The target was a helix-turn-helix domain-containing protein from Actinomycetes.

Target sequence: MTQPNTDAPNANAAPEPPRLFTVTETSERLRVSRWQVYALINRRRLKTIRIGRRRLIAEPDLTALIKELRDEGESL

Starting antibody Fv, numbered sequentially along each chain: VH: QVQLVESGGGLVQPGGSLRLSCAASGLTISEYEMNWVRQAPGKGLEWVSVIYDGEGTSYADSVKGRFTISRHNSKNTLYLEMNSLRPEDTAVYYCARVGEDSITGMDVWGQGTTVTVSS VL: DIQLTQSPSSLSASVGDRVTITCQASQDIYDFLNWYQQKPGKAPKLLIYDADILETGVPSRFSASGSGTDFTFTISSLQPEDIATYYCQHGSYNSPPYFTFGGGTKVEIK

Co-folded model of the target and the binder:
Amino acid sequence: MTQPNTDAPNANAAPEPPRLFTVTETSERLRVSRWQVYALINRRRLKTIRIGRRRLIAEPDLTALIKELRDEGESL
Amino acid sequence: QVQLVESGGGLVQPGGSLRLSCAASGLTISEYEMNWVRQAPGKGLEWVSVIYDGEGTSYADSVKGRFTISRHNSKNTLYLEMNSLRPEDTAVYYCARVGEDSITGMDVWGQGTTVTVSS
Amino acid sequence: DIQLTQSPSSLSASVGDRVTITCQASQDIYDFLNWYQQKPGKAPKLLIYDADILETGVPSRFSASGSGTDFTFTISSLQPEDIATYYCQHGSYNSPPYFTFGGGTKVEIK
């Protein structure tokens, strides 16, 4: 007989909102130029969010990009 | 506060050469994508060249092979070297900065320098 | 390369009129379109960037909208100081990168 785990991590916790980064912060995290981040956005490889006067990158989308780039390198 | 000032325009014969300068104050040009944009008399704006990603450069087809964009970081100055000039290069030449908030928009402009290519 | 077609090439309107200018891109450019004002004998001035965001200090009578290929710039109540030529502009960081301007729209008071 298995007991349900009602105290499972994250079961009742509100999800943490994704962190948002500027283009400059994104370039620092990727260790590339601002131009290279904008090129990724132009090529639709990196999604952005517009809030008020700001264009921002959500952390999940940045994480997905990093995984995509890693997978391309491993497919050699 | 933030200012771009072009100089070096003048009258030159077809086939001649000229070097334009754009002196910056209140901003560090090496931190920004910098452009040259020109406007022939009575005509619209025409993009000429950009310097980006440190030393990367790109040119409009109409000037490729004849014009060279560069910058001297310690002088905080952008340059446009123009060779093999043609009458159709006659224009006011502006330098312009791509703004950080306006990723592709040029938020600071100089007042321009006039180049006239005529016999 | 992407081409921008601006319409109309010129217009005349009365003070207080709503003025609308369009810019059409030859292919999808998302929201990467900017609007400039140029008064005679002066350098261009950035008014609106990334389709619809007002630059700091730009009066609220200026607005813009659009995405993809069709973009609109509006002056809600034309003022005498708005006599100028207006340009749309796109920047592409493809390889090689390039920037391009629309043909301009000259706005006059009748």
């Amino acid at each position: 007989m298995t007991q349900p785990n009602t105290d499972a991590p994250n079961a009742n916790a509100a999800p943490e909102p994704p962190r948002l980064f500027t283009v400059t912060e994104t370039s620092e995290r990727l260790r590339v130029s601002r131009w290279q981040v904008y090129a990724l956005i132009n090529r639709r490889r990196l999604k952005t969010i517009r809030i008020g006067r700001r264009r921002l990158i959500a952390e999940p989308d940045l994480t997905a990009l990093i995984k995509e780039l890693r997978d391309e390198g491993e497919s050699l | 506060q933030v200012q771009l000032v072009e100089s070096g325009g003048g009258l030159v014969q077809p086939g001649g050469s000229l070097r334009l300068s754009c002196a910056a104050s209140g901003l560090t040009i090496s931190e920004y994508e910098m452009n040259w944009v020109r406007q022939a008399p009575g005509k619209g704006l025409e993009w000429v060249s950009v310097i980006y990603d440190g030393e990367g450069t790109s040119y409009a087809d109409s000037v490729k092979g004849r014009f060279t964009i560069s910058r001297h970081n310690s002088k905080n100055t952008l340059y446009l070297e123009m060779n093999s000039l043609r009458p159709e290069d006659t224009a006011v030449y502006y330098c312009a900065r791509v703004g950080e908030d306006s990723i592709t928009g040029m938020d600071v402009w100089g007042q321009g320098t006039t180049v006239t290519v005529s016999s | 390369d992407i081409q921008l077609t601006q319409s109309p090439s010129s217009l005349s309107a009365s003070v207080g009129d709503r003025v609308t200018i369009t810019c059409q891109a030859s292919q999808d450019i998302y929201d990467f379109l900017n609007w400039y004002q140029q008064k005679p004998g002066k350098a261009p001035k950035l008014l609106i960037y990334d389709a619809d965001i007002l630059e700091t200090g730009v009066p609220s009578r200026f607005s813009a909208s659009g995405s993809g290929t069709d973009f609109t710039f509006t002056i809600s109540s034309l003022q005498p100081e708005d006599i100028a030529t207006y340009y749309c502009q796109h920047g592409s960081y493809n390889s090689p990168p390039y920037f391009t301007f629309g043909g301009g729209t000259k706005v006059e008071i009748k």

All structures, and all verdicts on whether a swap strengthened, weakened or preserved binding, were computed rather than measured.

## Trial 1

Swapping heavy-chain glutamate 33 to aspartate (CDR-H1) and aspartate 53 to leucine (CDR-H2) left predicted binding about the same, and the starting design remained the incumbent. Heavy-chain Asp53 had hydrogen-bonded to target Ser33 and packed against Trp35, whereas leucine only grazed Ser33 and Arg34. Position 33 made little contact with either side chain. Light-chain Tyr93 also lost its contact with target Ala39 and its backbone hydrogen bond to Asn42, so this pose apparently tolerated several small losses.

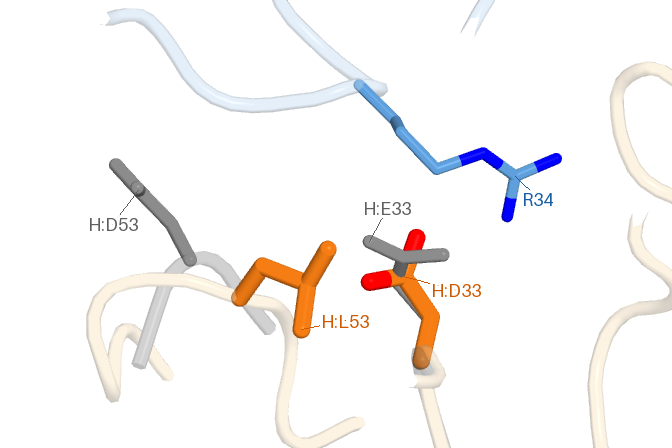
Heavy-chain aspartate 53 to leucine and glutamate 33 to aspartate near target Arg34, with the old binder laid onto the new pose; old side chains are gray, new ones orange and target residues blue. Throughout, dashed lines are the polar contacts of just the one model drawn; some don't hold up in repeat predictions, and the text doesn't count them.

## Trial 2

With heavy-chain glutamate 33 to phenylalanine and light-chain asparagine 94 to tyrosine (CDR-L3), the design was predicted to bind about as tightly as the incumbent, which stayed. Both rings made contacts where there had been few. Phe33 packed against target Trp35 and Tyr38, while Tyr94 lay against target Arg43 and hydrogen-bonded to the backbone of Asn42. Heavy-chain Asp53 lost its bond to target Ser33, which may have offset the gains.

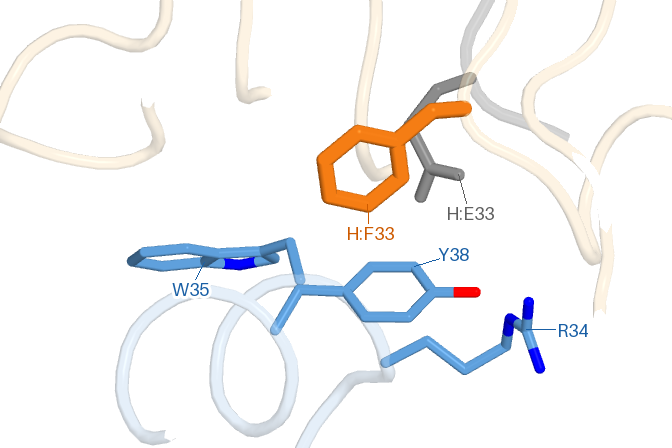
Heavy-chain glutamate 33 to phenylalanine, with target Arg34, Trp35 and Tyr38.

## Trial 3

Light-chain aspartate 50 to arginine (CDR-L2) and proline 97 to threonine (CDR-L3) made predicted binding far weaker and were discarded. Asp50 had formed a salt bridge with target Arg55 and a backbone hydrogen bond to target Arg50, while Pro97 had only brushed target Trp35. The variant could not be placed reliably, so its contacts were unknown. Repulsion from a positive charge beside two target arginines was the likely cause, though losing the proline could also have altered its loop.

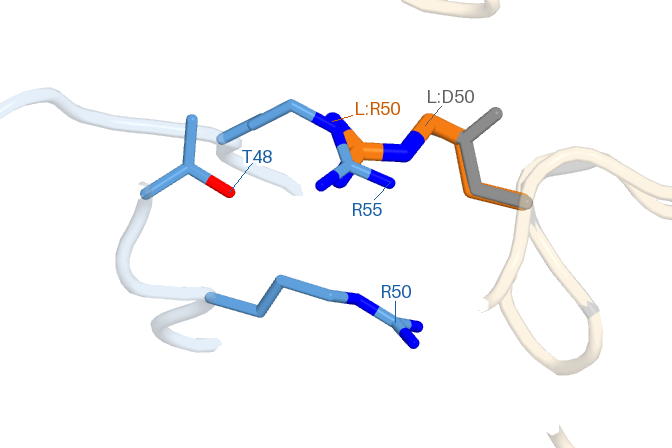
Light-chain aspartate 50 to arginine, laid onto the earlier design's pose, with target Thr48, Arg50 and Arg55.

## Trial 4

Heavy-chain tyrosine 52 to threonine (CDR-H2) came with three light-chain swaps in CDR-L1: isoleucine 29 to glutamine, tyrosine 30 to lysine and aspartate 31 to histidine. The set was expected to reduce affinity and was dropped. Asp31 had formed salt bridges with target Arg50 and Arg55, but histidine kept only a hydrogen bond to Arg55. Lys30 packed against target Arg44 as tyrosine had, now bringing like charges together. Gln29 made no lasting contact, and Thr52 still rested on target Trp35. The less negative light-chain loop probably suited these arginines poorly.

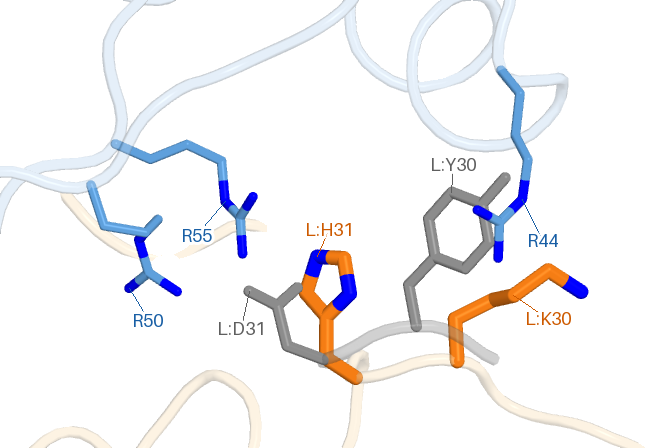
Light-chain aspartate 31 to histidine and tyrosine 30 to lysine, with target Arg44, Arg50 and Arg55.

## Trial 5

Predicted binding was stronger after heavy-chain tyrosine 52 to asparagine and light-chain tyrosine 30 to serine, and this design became the incumbent. Asn52 preserved the packing on target Trp35, while Ser30 largely gave up the contact with target Arg44. Light-chain Glu55 gained a salt bridge with target Arg53. However, heavy-chain Asp53 lost its hold on target Ser33 and Trp35, and light-chain Tyr93 lost its backbone bond to target Asn42. Removing two bulky rings may have let the binder settle differently, but the contacts did not clearly explain the gain.

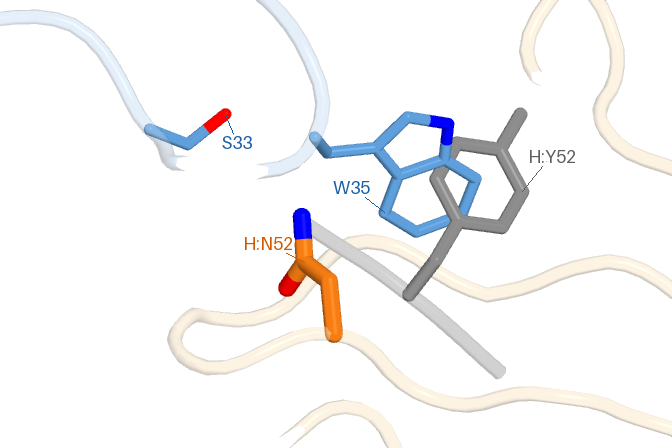
Heavy-chain tyrosine 52 to asparagine, with target Ser33 and Trp35.

## Trial 6

The variant carrying light-chain tyrosine 49 to threonine (framework) and isoleucine 53 to threonine (CDR-L2) was predicted to bind more weakly, so the incumbent stood. Tyr49 had hydrogen-bonded to the backbone of target Arg53, and the much shorter threonine made no persistent contact. Ile53 had packed against target Arg50; Thr53 instead hydrogen-bonded to it and packed on target Arg53. These new contacts seemed not to replace what the larger side chains had provided.

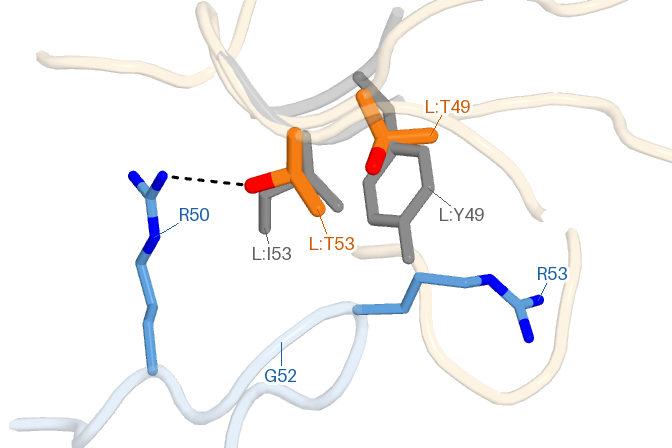
Light-chain isoleucine 53 to threonine and tyrosine 49 to threonine, with target Arg50, Gly52 and Arg53.

## Trial 7

Heavy-chain aspartate 53 to threonine and light-chain aspartate 50 to histidine gave weaker predicted binding and were not kept. His50 retained the backbone bond to target Arg50, but the salt bridge with target Arg55 became a hydrogen bond and packing. Heavy-chain position 53 had little contact before or after. New contacts from heavy-chain Glu31 to target Arg34 and heavy-chain Asp101 to target Arg54 did not compensate. As in trial 3, the result suggested that light-chain position 50 benefited from a negative charge.

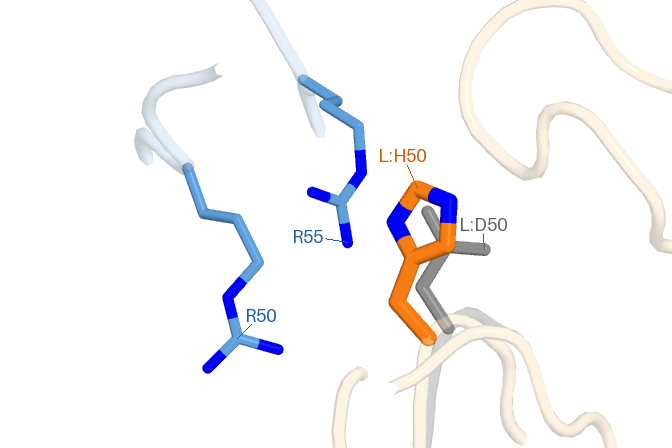
Light-chain aspartate 50 to histidine, with target Arg50 and Arg55.

## Trial 8

Heavy-chain glutamate 33 to aspartate, paired with threonine 104 to glycine (CDR-H3), was expected to enhance affinity, and both swaps entered the incumbent. Glu33 had only skimmed target Arg34 and Trp35. The shorter Asp33 formed a salt bridge with Arg34, and both hydrogen-bonded to and packed against Trp35. Heavy-chain Asp53 also gained packing and a salt bridge with Arg34. Position 104 had no stable contact in either form, though glycine may have freed the loop to adjust. Asp33 had not made these contacts in trial 1, so its value probably depended on the surrounding residues.

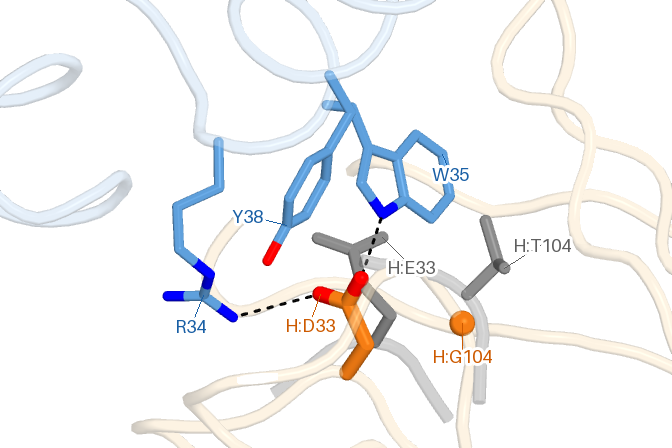
Heavy-chain glutamate 33 to aspartate and threonine 104 to glycine, with target Arg34, Trp35 and Tyr38.

## Trial 9

This trial combined heavy-chain isoleucine 51 to phenylalanine (CDR-H2), aspartate 53 to histidine and isoleucine 103 to valine (CDR-H3) with light-chain threonine 56 to aspartate (CDR-L2). Predicted binding was weaker, and the incumbent held. His53 lost the salt bridge with target Arg34, as did heavy-chain Asp33, and heavy-chain Asp101 lost one with target Arg54. Ile103 had packed against target Tyr38 and Arg55, but the smaller valine reached only Tyr38. Phe51 lost a marginal contact with target Trp35. Light-chain Asp56 gained a salt bridge with target Arg53, apparently too little to cover the losses.

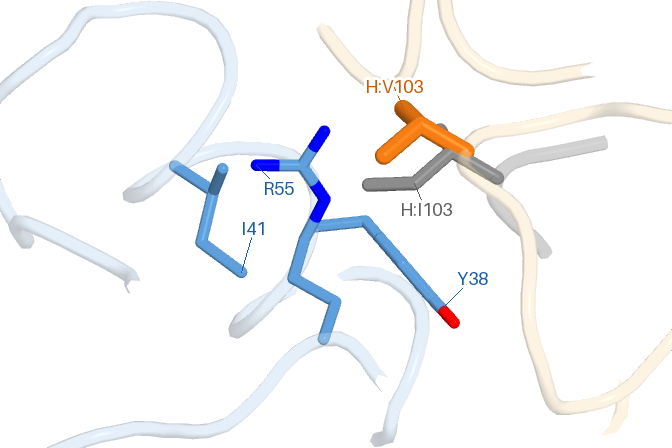
Heavy-chain isoleucine 103 to valine, with target Tyr38, Ile41 and Arg55.

## Trial 10

After heavy-chain isoleucine 103 to asparagine and light-chain serine 30 to threonine, the design was predicted to bind more weakly and was set aside. Asn103, like valine, kept the packing on target Tyr38 but lost that on Arg55. Thr30 packed against target Arg44, which serine had hardly reached. Isoleucine's hydrocarbon bulk plausibly fitted better than a polar amide between an aromatic ring and the aliphatic stem of an arginine.

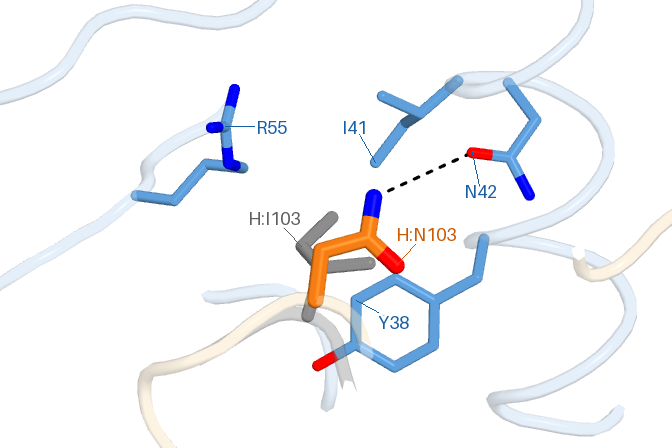
Heavy-chain isoleucine 103 to asparagine, with target Tyr38, Ile41, Asn42 and Arg55.

## Trial 11

Heavy-chain asparagine 52 to valine and light-chain serine 30 back to tyrosine were together expected to reduce affinity, leaving the incumbent in place. Val52 still packed on target Trp35, and Tyr30 regained its packing on target Arg44. However, heavy-chain Asp33 and Val50 both lost their contacts with Trp35, while heavy-chain Asp53 picked up target Ser33 and the backbone of Arg34. The branched valine may have disturbed the fit around the tryptophan, though the restored tyrosine could have shared the blame.

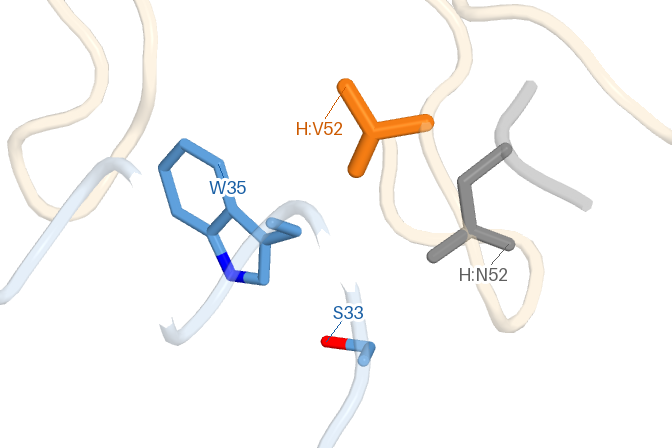
Heavy-chain asparagine 52 to valine, with target Ser33 and Trp35.

## Trial 12

Heavy-chain isoleucine 103 to lysine accompanied three light-chain swaps: isoleucine 53 to glutamine, glutamate 55 to glutamine (CDR-L2) and asparagine 94 to glutamine. The variant was predicted to bind far more weakly and was rejected. Lys103 kept the packing on target Tyr38 and Arg55 but put a positive charge close to Arg55. Gln53 still packed on target Arg50, Gln55 hydrogen-bonded to target Arg53, and Gln94 lost its faint contacts. Light-chain Asp31 and Asp52 lost their salt bridges with target Arg50, although light-chain Asp50 gained one. Repulsion and a disrupted charge network were the likely causes.

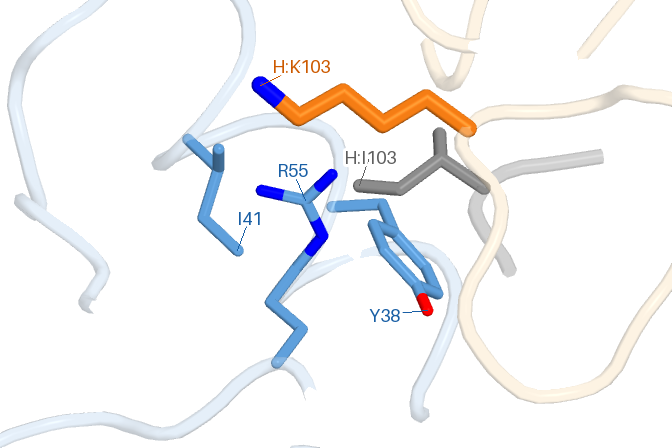
Heavy-chain isoleucine 103 to lysine, with target Tyr38, Ile41 and Arg55.

## Trial 13

Heavy-chain valine 98 to isoleucine (CDR-H3) was combined with light-chain phenylalanine 32 to glutamine (CDR-L1), serine 92 to aspartate (CDR-L3) and asparagine 94 to serine. This design was predicted to bind more tightly and became the incumbent. Phe32 had packed against target Ile41, Asn42 and Arg55. Gln32 instead hydrogen-bonded to Asn42 and the backbone of Ile41, suggesting that an amide suited the polar groups on this helix. Asp92 and Ser94 only brushed the target, and position 98 remained without a lasting contact. Glutamine made the clearest difference to the contacts, but its contribution was not isolated.

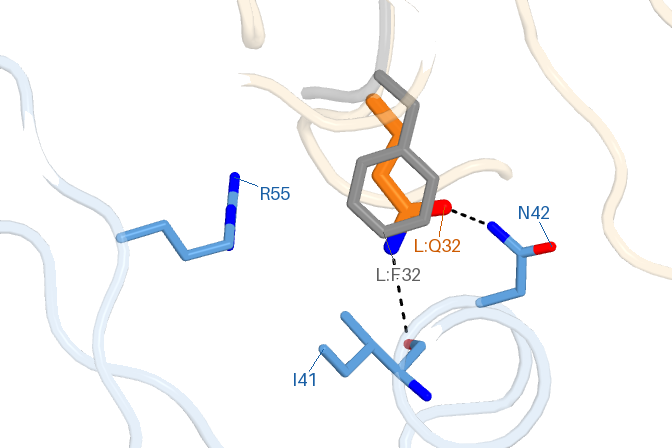
Light-chain phenylalanine 32 to glutamine, with target Ile41, Asn42 and Arg55.

## Trial 14

Predicted binding was essentially unchanged by heavy-chain tyrosine 32 to phenylalanine (CDR-H1) and glycine 56 to glutamate (CDR-H2), so neither was adopted. Either ring at position 32 only grazed target Arg34. Glu56 packed on target Trp35, which glycine had scarcely touched, but formed no salt bridge. An extra acid without a charged partner appeared to add little.

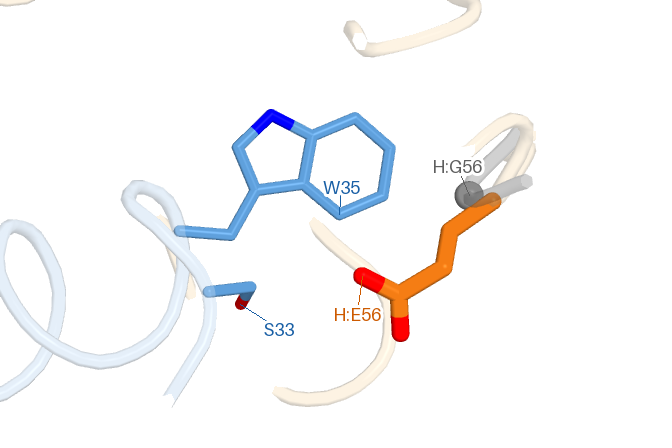
Heavy-chain glycine 56 to glutamate, with target Ser33 and Trp35.

## Trial 15

Heavy-chain asparagine 52 to glutamine and light-chain aspartate 31 to lysine were expected to reduce affinity sharply, and the incumbent was retained. Gln52 still packed on target Trp35, but Lys31 had no steady contact where aspartate had bridged target Arg50 and Arg55. Heavy-chain Asp101 gained backbone hydrogen bonds with Arg55, and heavy-chain Ile103 gained packing on target Ile41. The charge reversal probably outweighed both, consistent with trial 4.

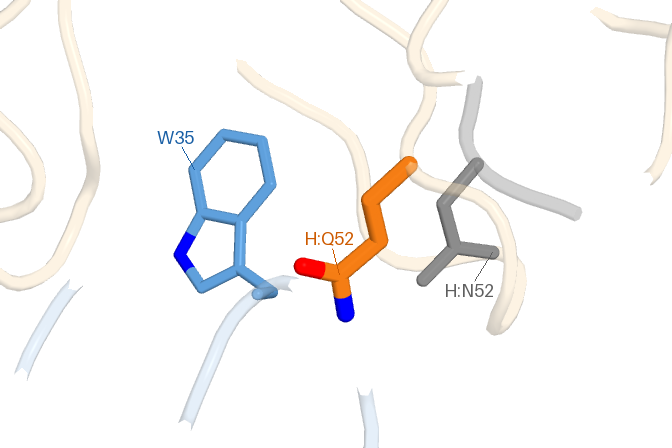
Heavy-chain asparagine 52 to glutamine, with target Trp35.

## What the predictions favored

The best design came from trial 13 and carried the swaps of trials 5, 8 and 13. It was predicted to bind far more tightly than the start, with moderate confidence in its modelled interface.

Final sequences: VH: QVQLVESGGGLVQPGGSLRLSCAASGLTISEYDMNWVRQAPGKGLEWVSVINDGEGTSYADSVKGRFTISRHNSKNTLYLEMNSLRPEDTAVYYCARIGEDSIGGMDVWGQGTTVTVSS VL: DIQLTQSPSSLSASVGDRVTITCQASQDISDQLNWYQQKPGKAPKLLIYDADILETGVPSRFSASGSGTDFTFTISSLQPEDIATYYCQHGDYSSPPYFTFGGGTKVEIK

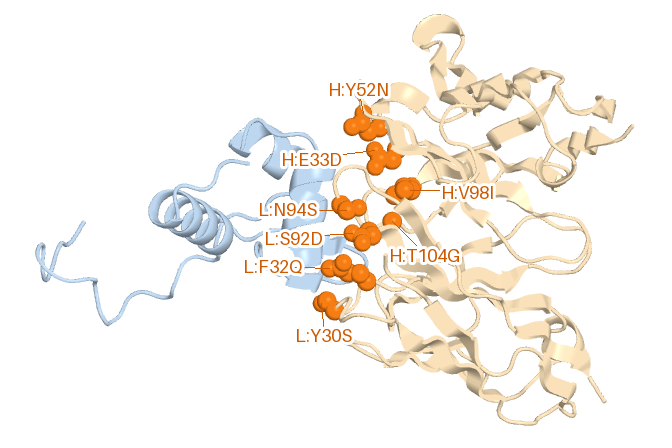
The final complex, with the target pale blue, the binder pale orange and side chains that differ from the start as orange spheres.

The predictions favored aspartates placed against the target's arginines. Light-chain Asp31, Asp50 and Asp52 engaged target Arg50 and Arg55, and light-chain Asp28 paired with target Arg44. Heavy-chain Asp33 and Asp53 held target Arg34, while heavy-chain Asp101 met target Arg54.

Shape mattered between these charges. Target Trp35 was packed by heavy-chain Asp33, Val50 and Asn52 and light-chain Tyr93 and Pro97, with Tyr93 extending along target Tyr38, Ala39 and Asn42. The predictions preferred hydrophobic isoleucine at heavy-chain 103 beside target Arg55, and the long Tyr49 and nonpolar Ile53 of the light chain beside target Arg53. They also favored designs with a small serine at light-chain 30 and a hydrogen-bonding glutamine at light-chain 32.

The clearest thing to avoid was positive charge near target Arg50 and Arg55: every large predicted loss included lysine or arginine at light-chain 31, light-chain 50 or heavy-chain 103. Histidine also seemed a poor substitute for those light-chain aspartates, and extra packing at the margins brought no evident gain. Because swaps were always tested in groups, each single-position preference remained an inference.